# Mutating a minibinder against an HMA domain-containing protein

The target is an HMA domain-containing protein from Lachnospiraceae.

Target sequence: MVSDSGDITFHKGDKLHIVIDGMMCGMCESHIKDAIRKAVPEAKDVTASHESGEAGFTMAEEENREVLIGKLHAAIDPLGYRIIGDIGVKH

Starting minibinder sequence: SAEEEMERVLRLARYPLESLYEEPASEEEAREMSRALVPYLRKFARRNPDRRLRRRLRRRLREIIEELGREYGNSSLREVIEEAFARFLRED

The predicted pose of the binder on its target:
Amino acid sequence: MVSDSGDITFHKGDKLHIVIDGMMCGMCESHIKDAIRKAVPEAKDVTASHESGEAGFTMAEEENREVLIGKLHAAIDPLGYRIIGDIGVKH
Amino acid sequence: SAEEEMERVLRLARYPLESLYEEPASEEEAREMSRALVPYLRKFARRNPDRRLRRRLRRRLREIIEELGREYGNSSLREVIEEAFARFLRED
């Protein structure tokens, strides 16, 4: 499989969208935001909503897609939350 | 497995419950937070037809509530939290 329909890099300014199962309340929102900031210290505009089950942030620097996704899983999964589907750029 | 999912749900519930003691919440804040957790616990219970697992979930939740009250030495807050979960803990 040599064809690639997706970008292998997240670019500066990309607004990432993460769907997360397990945010039960406002404290969980803070928990997720802290995890994102630890995984991506340069992240801008970090958000999380337990009402929608969505989190996000803006890329401050470009980074390899798989490296970034791995860092997010490494920071979030041990807490018990589950990232649902692919992490992508929100338009 | 269903058992692994139960343990995950309990871990997720433990974090906000423990946070109520660390920067101690008012009784009203503790009640509100605890009641907000019930729908997520009920969602797990509805997805799992195994009554033994559902009963174990409730027993483990009760144990967590008791453990945190003991660990932080705050039985008054523990009682508010227990009351907020009372209906859920009695369900089959």

All structures and binding outcomes here come from computational prediction, and none has been measured.

## Step 1: E5D

Binder residue E5, in helix 1, forms a salt bridge with the target's R82. Aspartate keeps the charge on a side chain one carbon shorter. The mutant ranks lower than the starting design, which remains the current lead. The model cannot place it reliably on the target, so any loss of reach toward R82 is only a guess.

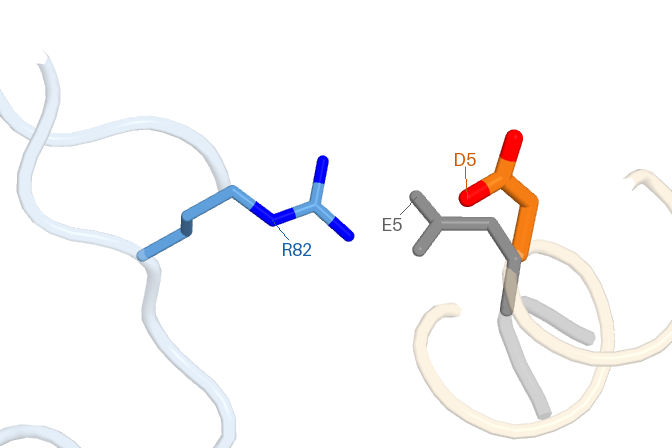
E5D beside target R82, with the old side chain in gray, the new one in orange and target residues in blue. Only one of the repeated predictions is pictured each time, with dashes for its possible hydrogen bonds; the discussion ignores those that don't recur across predictions.

## Step 2: P39R

The binder's P39 sits in helix 2 and has no consistent contact with the target. With arginine there, the modelled interaction gets stronger, and P39R joins the current lead.

R39 only grazes target H50, but other binder residues gain contacts: A13 with target M24, A36 with target C25, and Y40 through a hydrogen bond to target D21. Proline disrupts helical hydrogen bonding, so its removal may let helix 2 seat better.

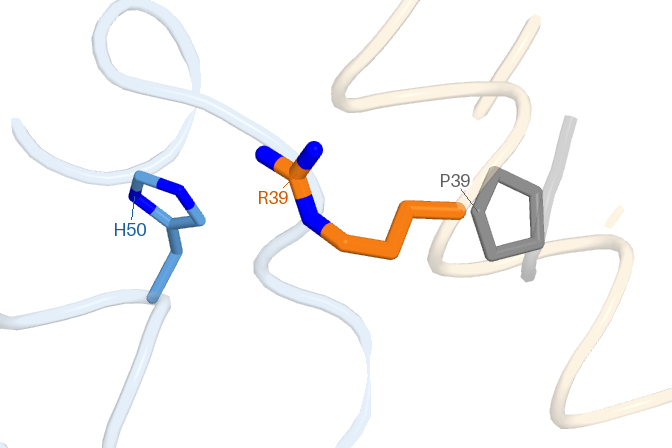
P39R with target H50.

## Step 3: E5Q

In the current lead, binder E5 pairs with target R82 while lying near the like-charged target D21. Glutamine is similar in size but neutral. This variant is inferior by the score and is dropped. Q5 makes only glancing contact with R82, suggesting that the salt bridge is worth more than relief from any repulsion by D21.

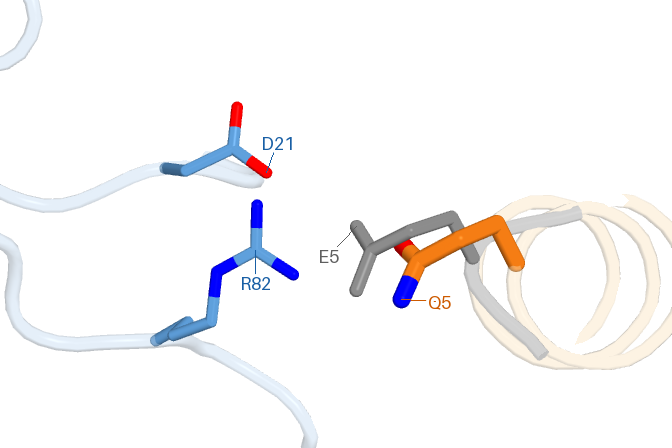
E5Q with target D21 and R82.

## Step 4: E5D

Aspartate again replaces binder E5, next to target R82 and D21, now in a design carrying R39. The mutant ranks higher and becomes the current lead.

D5 keeps both the salt bridge to R82 and the proximity to D21, so the contacts do not explain the gain. The contrast with step 1 shows that a mutation's predicted effect can depend on the rest of the binder.

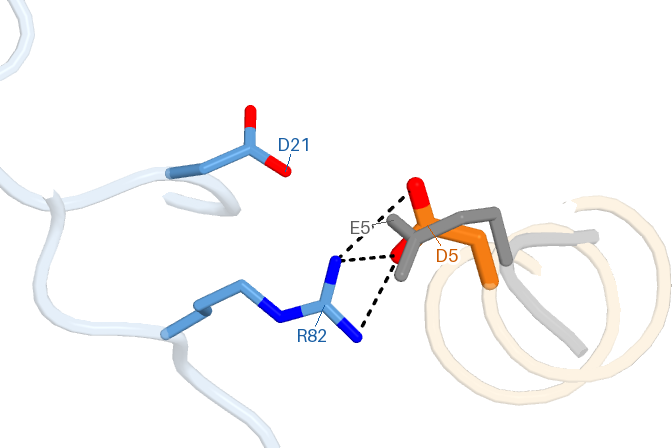
E5D with target D21 and R82.

## Step 5: Y40E

Binder Y40, in helix 2, hydrogen-bonds to target D21 and the backbone of G22, and rests against G22 and M24. Exchanging it for glutamate makes the modelled interaction much weaker, so tyrosine stays.

No dependable binding arrangement emerges. A plausible reason is that glutamate removes the ring covering target M24 and brings a negative charge toward D21.

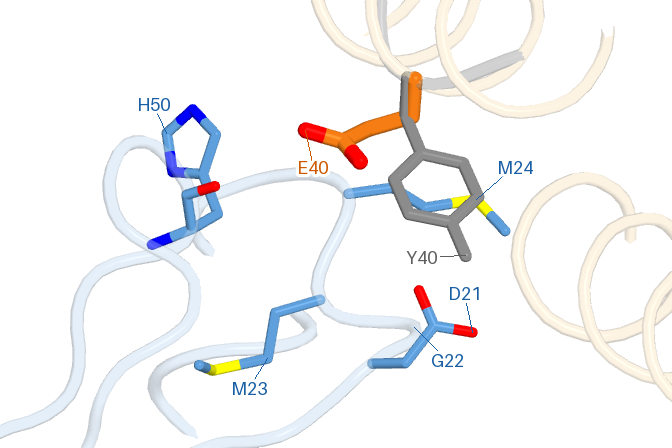
Y40E, with the variant superimposed on the earlier design's pose, near target D21, G22, M23, M24 and H50.

## Step 6: A36G

The methyl group of binder A36, in helix 2, touches target C25, and glycine removes it. By the score, the result is superior, and A36G is carried forward.

G36 just brushes target M24, while binder Y40 loses its hydrogen bond to the backbone of target G22. These changes offer no clear explanation, although the missing methyl might give the helix room to settle.

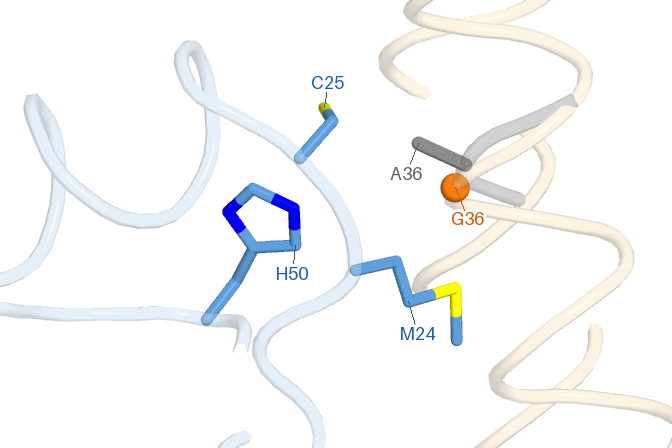
A36G with target M24, C25 and H50.

## Step 7: A13V

Binder A13 lies in helix 1 against target M24. Valine adds two methyl groups and a branch near the backbone. The variant ranks far lower, leaving the current lead unchanged.

V13 still meets M24, and binder L12 now does too, but binder L37 loses contact with target C25. The extra bulk may disturb how the two helices fit around this target loop.

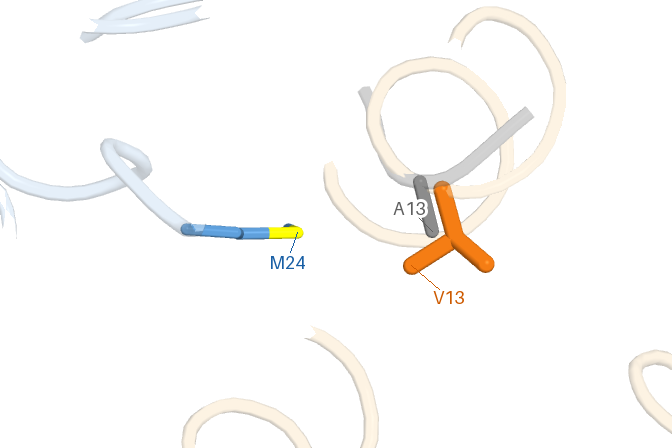
A13V with target M24.

## Step 8: E29D

At this point binder E29, in helix 2, makes no lasting contact with the target. Shortening it to aspartate leaves the ranking essentially level, and the current lead keeps E29. D29 finds no steady partner either, which probably explains why this conservative exchange matters so little.

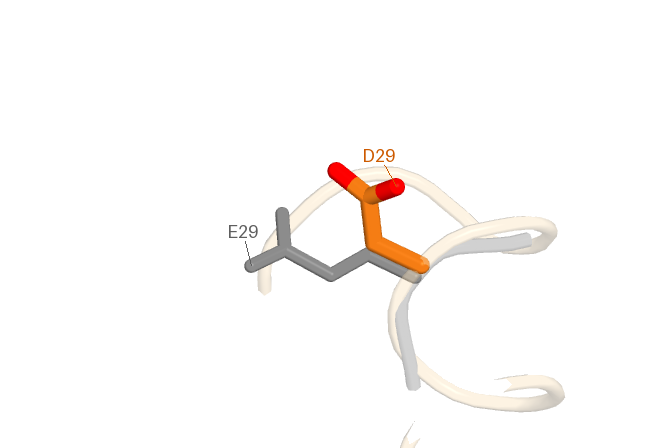
E29D, with no target residue near enough to be drawn.

## Step 9: L12F

Binder L12, in helix 1, nestles against target G22, G80 and Y81. Phenylalanine is also hydrophobic, but larger and more rigid. The modelled interaction weakens sharply, and leucine is retained.

The model has no confidence in where this variant sits. Because glycines lack side chains, L12 lies close to the target's backbone, where there may be too little room for a ring.

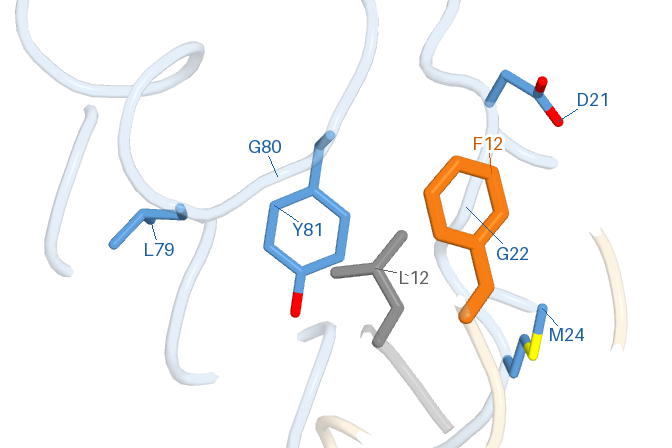
L12F with target D21, G22, M24, L79, G80 and Y81.

## Step 10: Y15F

Binder Y15, in helix 1, lightly contacts target M27 and L79 in the current lead. Phenylalanine keeps the ring and omits the hydroxyl. The two designs are comparable by the score, so Y15 stays. F15 still skims M27, and the hydroxyl appears to contribute little in this arrangement.

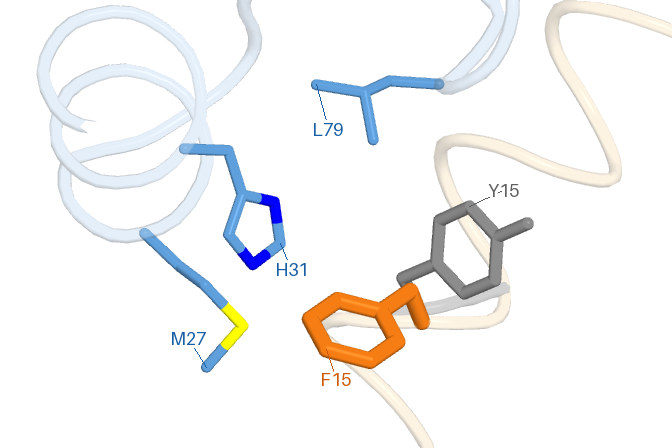
Y15F with target M27, H31 and L79.

## Step 11: D5Y

Tyrosine puts a large, neutral ring in place of binder D5, which pairs with target R82 close to target D21. The mutant is markedly inferior by the score and is set aside.

Y5 hydrogen-bonds to D21, and binder Y15 gains contact with target M27, but the bridge to R82 is gone. Binder R8 also loses its contact with R82 and its hydrogen bond to the D21 backbone, while binder R47 loses a salt bridge to D21. As with glutamine, removing the charge seems costly, and here the surrounding polar network suffers too.

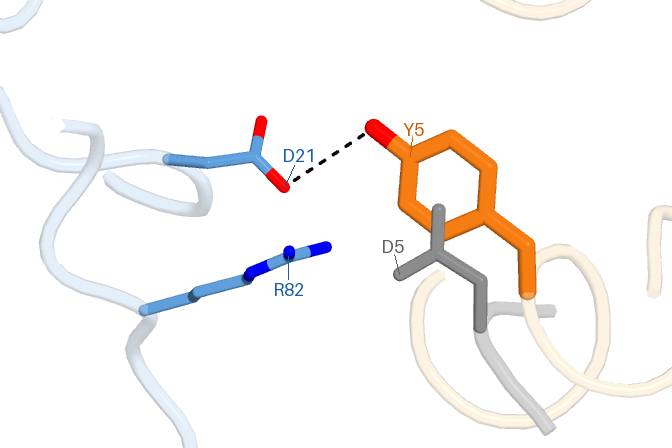
D5Y with target D21 and R82.

## Step 12: P16H

Binder P16, in helix 1, touches target C25. Histidine replaces it with a bigger, polar, aromatic side chain. This design ranks far below the current lead and is not kept.

The binder changes position, with H16 contacting target M24, C28 and Y81 and hydrogen-bonding to Y81. Binder L12 gains target M24, and binder Y15 gains target H31 and L79. However, L12 leaves target G22, and binder R8 loses its hydrogen bond to the backbone of target D21. Despite the new contacts, histidine may be too bulky to let the helix sit well.

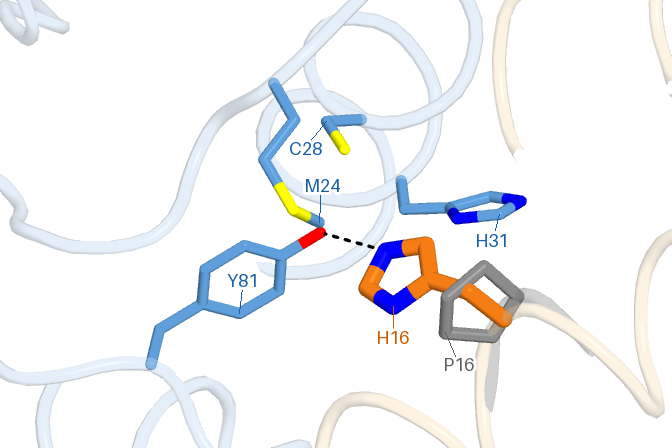
P16H, with the old binder superimposed on the new pose, near target M24, C28, H31 and Y81.

## Step 13: P16S

The same binder proline, beside target C25, now becomes a small, polar serine. The modelled interaction strengthens, and this variant takes over as the current lead.

The binder again moves, and S16 itself only grazes target M24. Binder R11 gains target P78, and binder Y15 gains target H31 and L79. Binder D5 is no longer close to the like-charged target D21, though binder R8 loses its bond to the D21 backbone and binder A13 leaves M24.

Both replacements of P16 reposition the binder, so removing proline is not enough. Serine's small size probably allows the move without crowding.

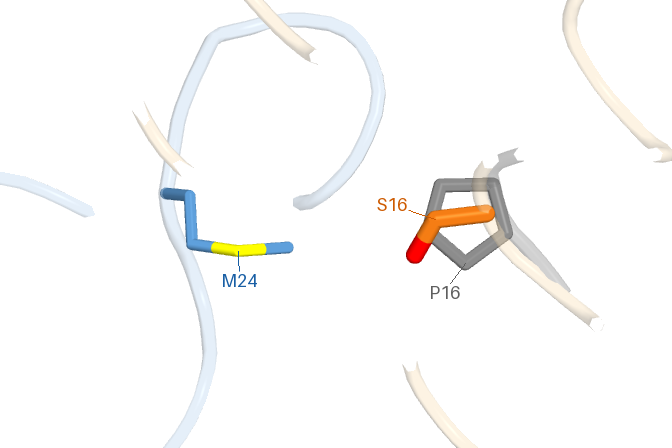
P16S, with the old binder superimposed on the new pose, near target M24.

## Step 14: R11H

Binder R11, in helix 1, lies along target P78 and G80. With the shorter, mostly neutral histidine in its place, the design ranks lower, so arginine remains.

H11 hydrogen-bonds to the backbone of target P78 and touches L79, but binder Y15 loses target Y81. Arginine's long, flexible chain may suit this edge of the site better without disturbing its neighbor.

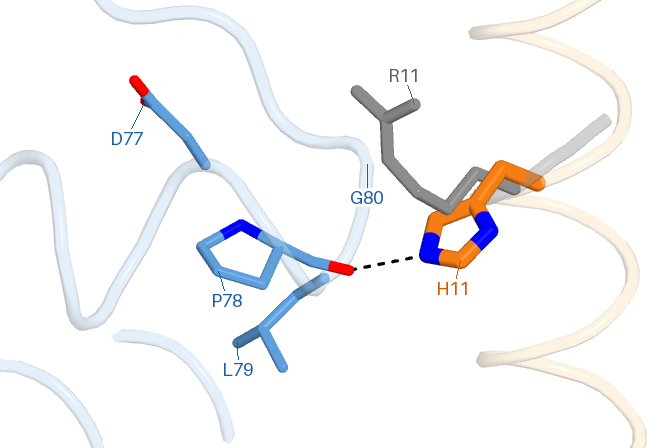
R11H with target D77, P78, L79 and G80.

## Step 15: E32A

Binder E32, in helix 2, now rests against target C25. Trimming it to alanine leaves the modelled interaction about as strong as before, and the mutation is not adopted. A32 keeps only a faint contact with C25, so glutamate's length and charge seem dispensable here.

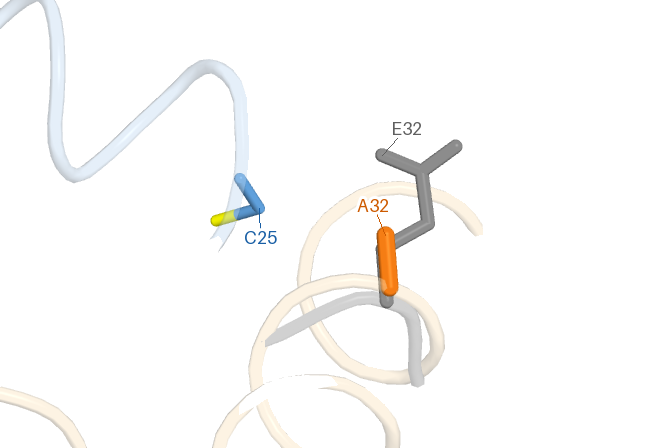
E32A with target C25.

## Step 16: Y15E

In the current lead, binder Y15 sits against target H31, L79 and Y81. Glutamate trades its ring for a negative charge. The score shows the mutant to be far inferior, and tyrosine is kept.

The binder settles differently, with E15 just reaching target M27 and L79. Binder R8 and R47 regain polar contacts with target D21, and binder S19 meets M27. Meanwhile binder R11, L20 and E23 lose their respective contacts with target P78, M27 and H31. Given that phenylalanine was tolerated earlier, this largely nonpolar patch probably prefers a ring to a charge.

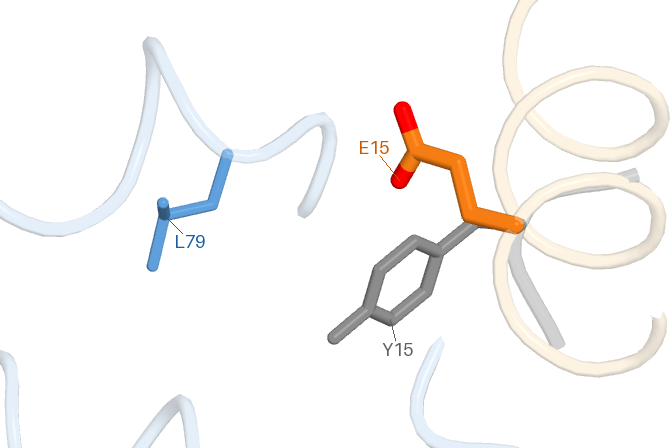
Y15E, with the old binder superimposed on the new pose, near target L79.

## Step 17: L12Q

Binder L12 now contacts target G22, M24, G80 and Y81. Glutamine is roughly as large but ends in a polar amide. The modelled interaction becomes far weaker, and the current lead stands.

Q12 hydrogen-bonds to the G22 backbone and still touches G22, G80 and Y81, but not M24. Binder M33 gains target M27, while binder Y15, E23 and A25 lose contacts with target Y81, H31 and M27, respectively. One hydrogen bond probably cannot repay the cost of burying an amide and losing hydrophobic contact.

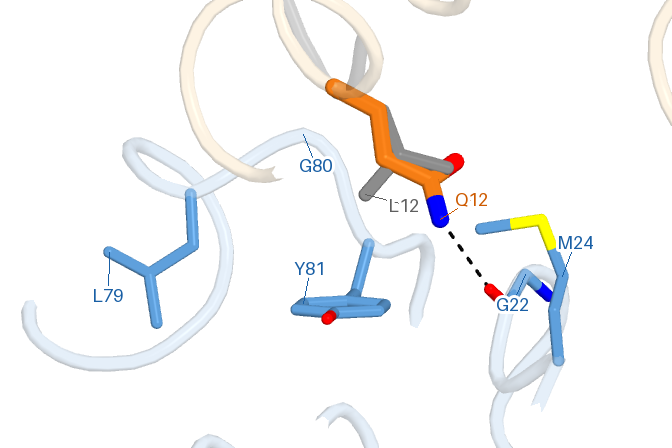
L12Q with target G22, M24, L79, G80 and Y81.

## Step 18: L12Y

Tyrosine brings a ring and a hydroxyl to the space binder L12 fills among target G22, M24, G80 and Y81. The variant ranks much lower and is discarded. As with phenylalanine, its placement on the target is uncertain. Taken together, the three replacements suggest that this spot needs both leucine's modest size and its hydrophobicity.

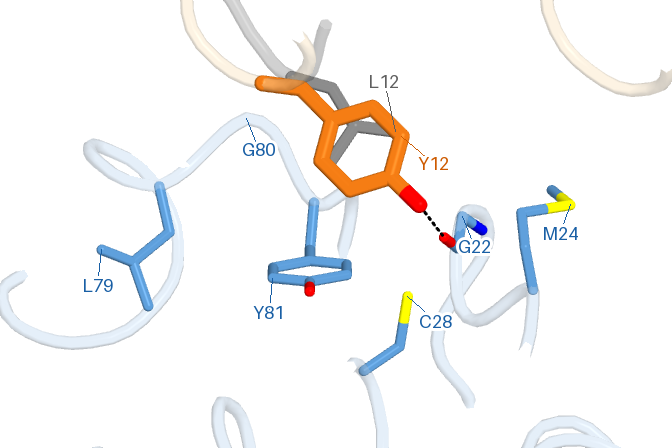
L12Y with target G22, M24, C28, L79, G80 and Y81.

## The final design

The best design is the lead from step 13, carrying E5D, P16S, A36G and P39R. It ranks far higher than the starting design, and its interface is predicted with confidence.

Final sequence: SAEEDMERVLRLARYSLESLYEEPASEEEAREMSRGLVRYLRKFARRNPDRRLRRRLRRRLREIIEELGREYGNSSLREVIEEAFARFLRED

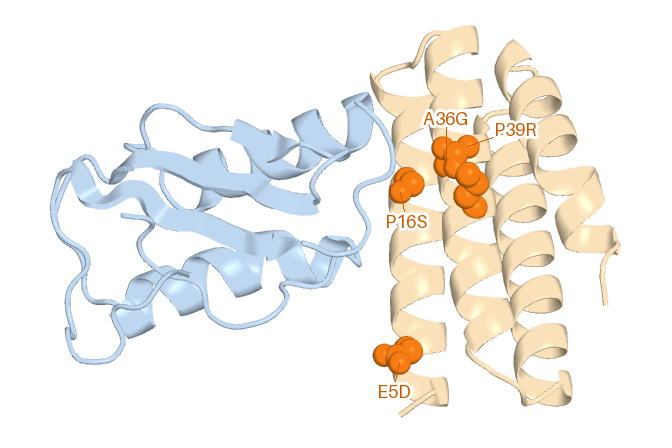
The final complex, with the target in pale blue, the binder in pale orange and the side chains that differ from the start as orange spheres.

## What this target wants from a binder

The predictions favor a compact hydrophobic side chain against target G22, M24, G80 and Y81, with leucine at binder position 12 outranking every alternative tried. They also favor flanking aromatic residues: binder Y15 against target H31, L79 and Y81, and binder Y40 covering target G22 and M24 while hydrogen-bonding to D21.

At the charged edge, the modelled interface pairs an acid at binder position 5 with target R82, aspartate being preferred once R39 is present. Binder R8 forms a salt bridge with target D21, and binder R11 lies along target P78 and G80. Binder L20, E23, A25, M33 and L37 add contacts across target M24, C25, M27, C28 and H31, although they and R8 were never mutated.

The predictions also favor small residues at binder positions 13, 16 and 36, and arginine over proline at 39. The changes to avoid are a ring or amide at 12, glutamate at 15 or 40, loss of the charge at 5, histidine at 11, and extra bulk at 13 or 16, even when the replacement offers a new hydrogen bond.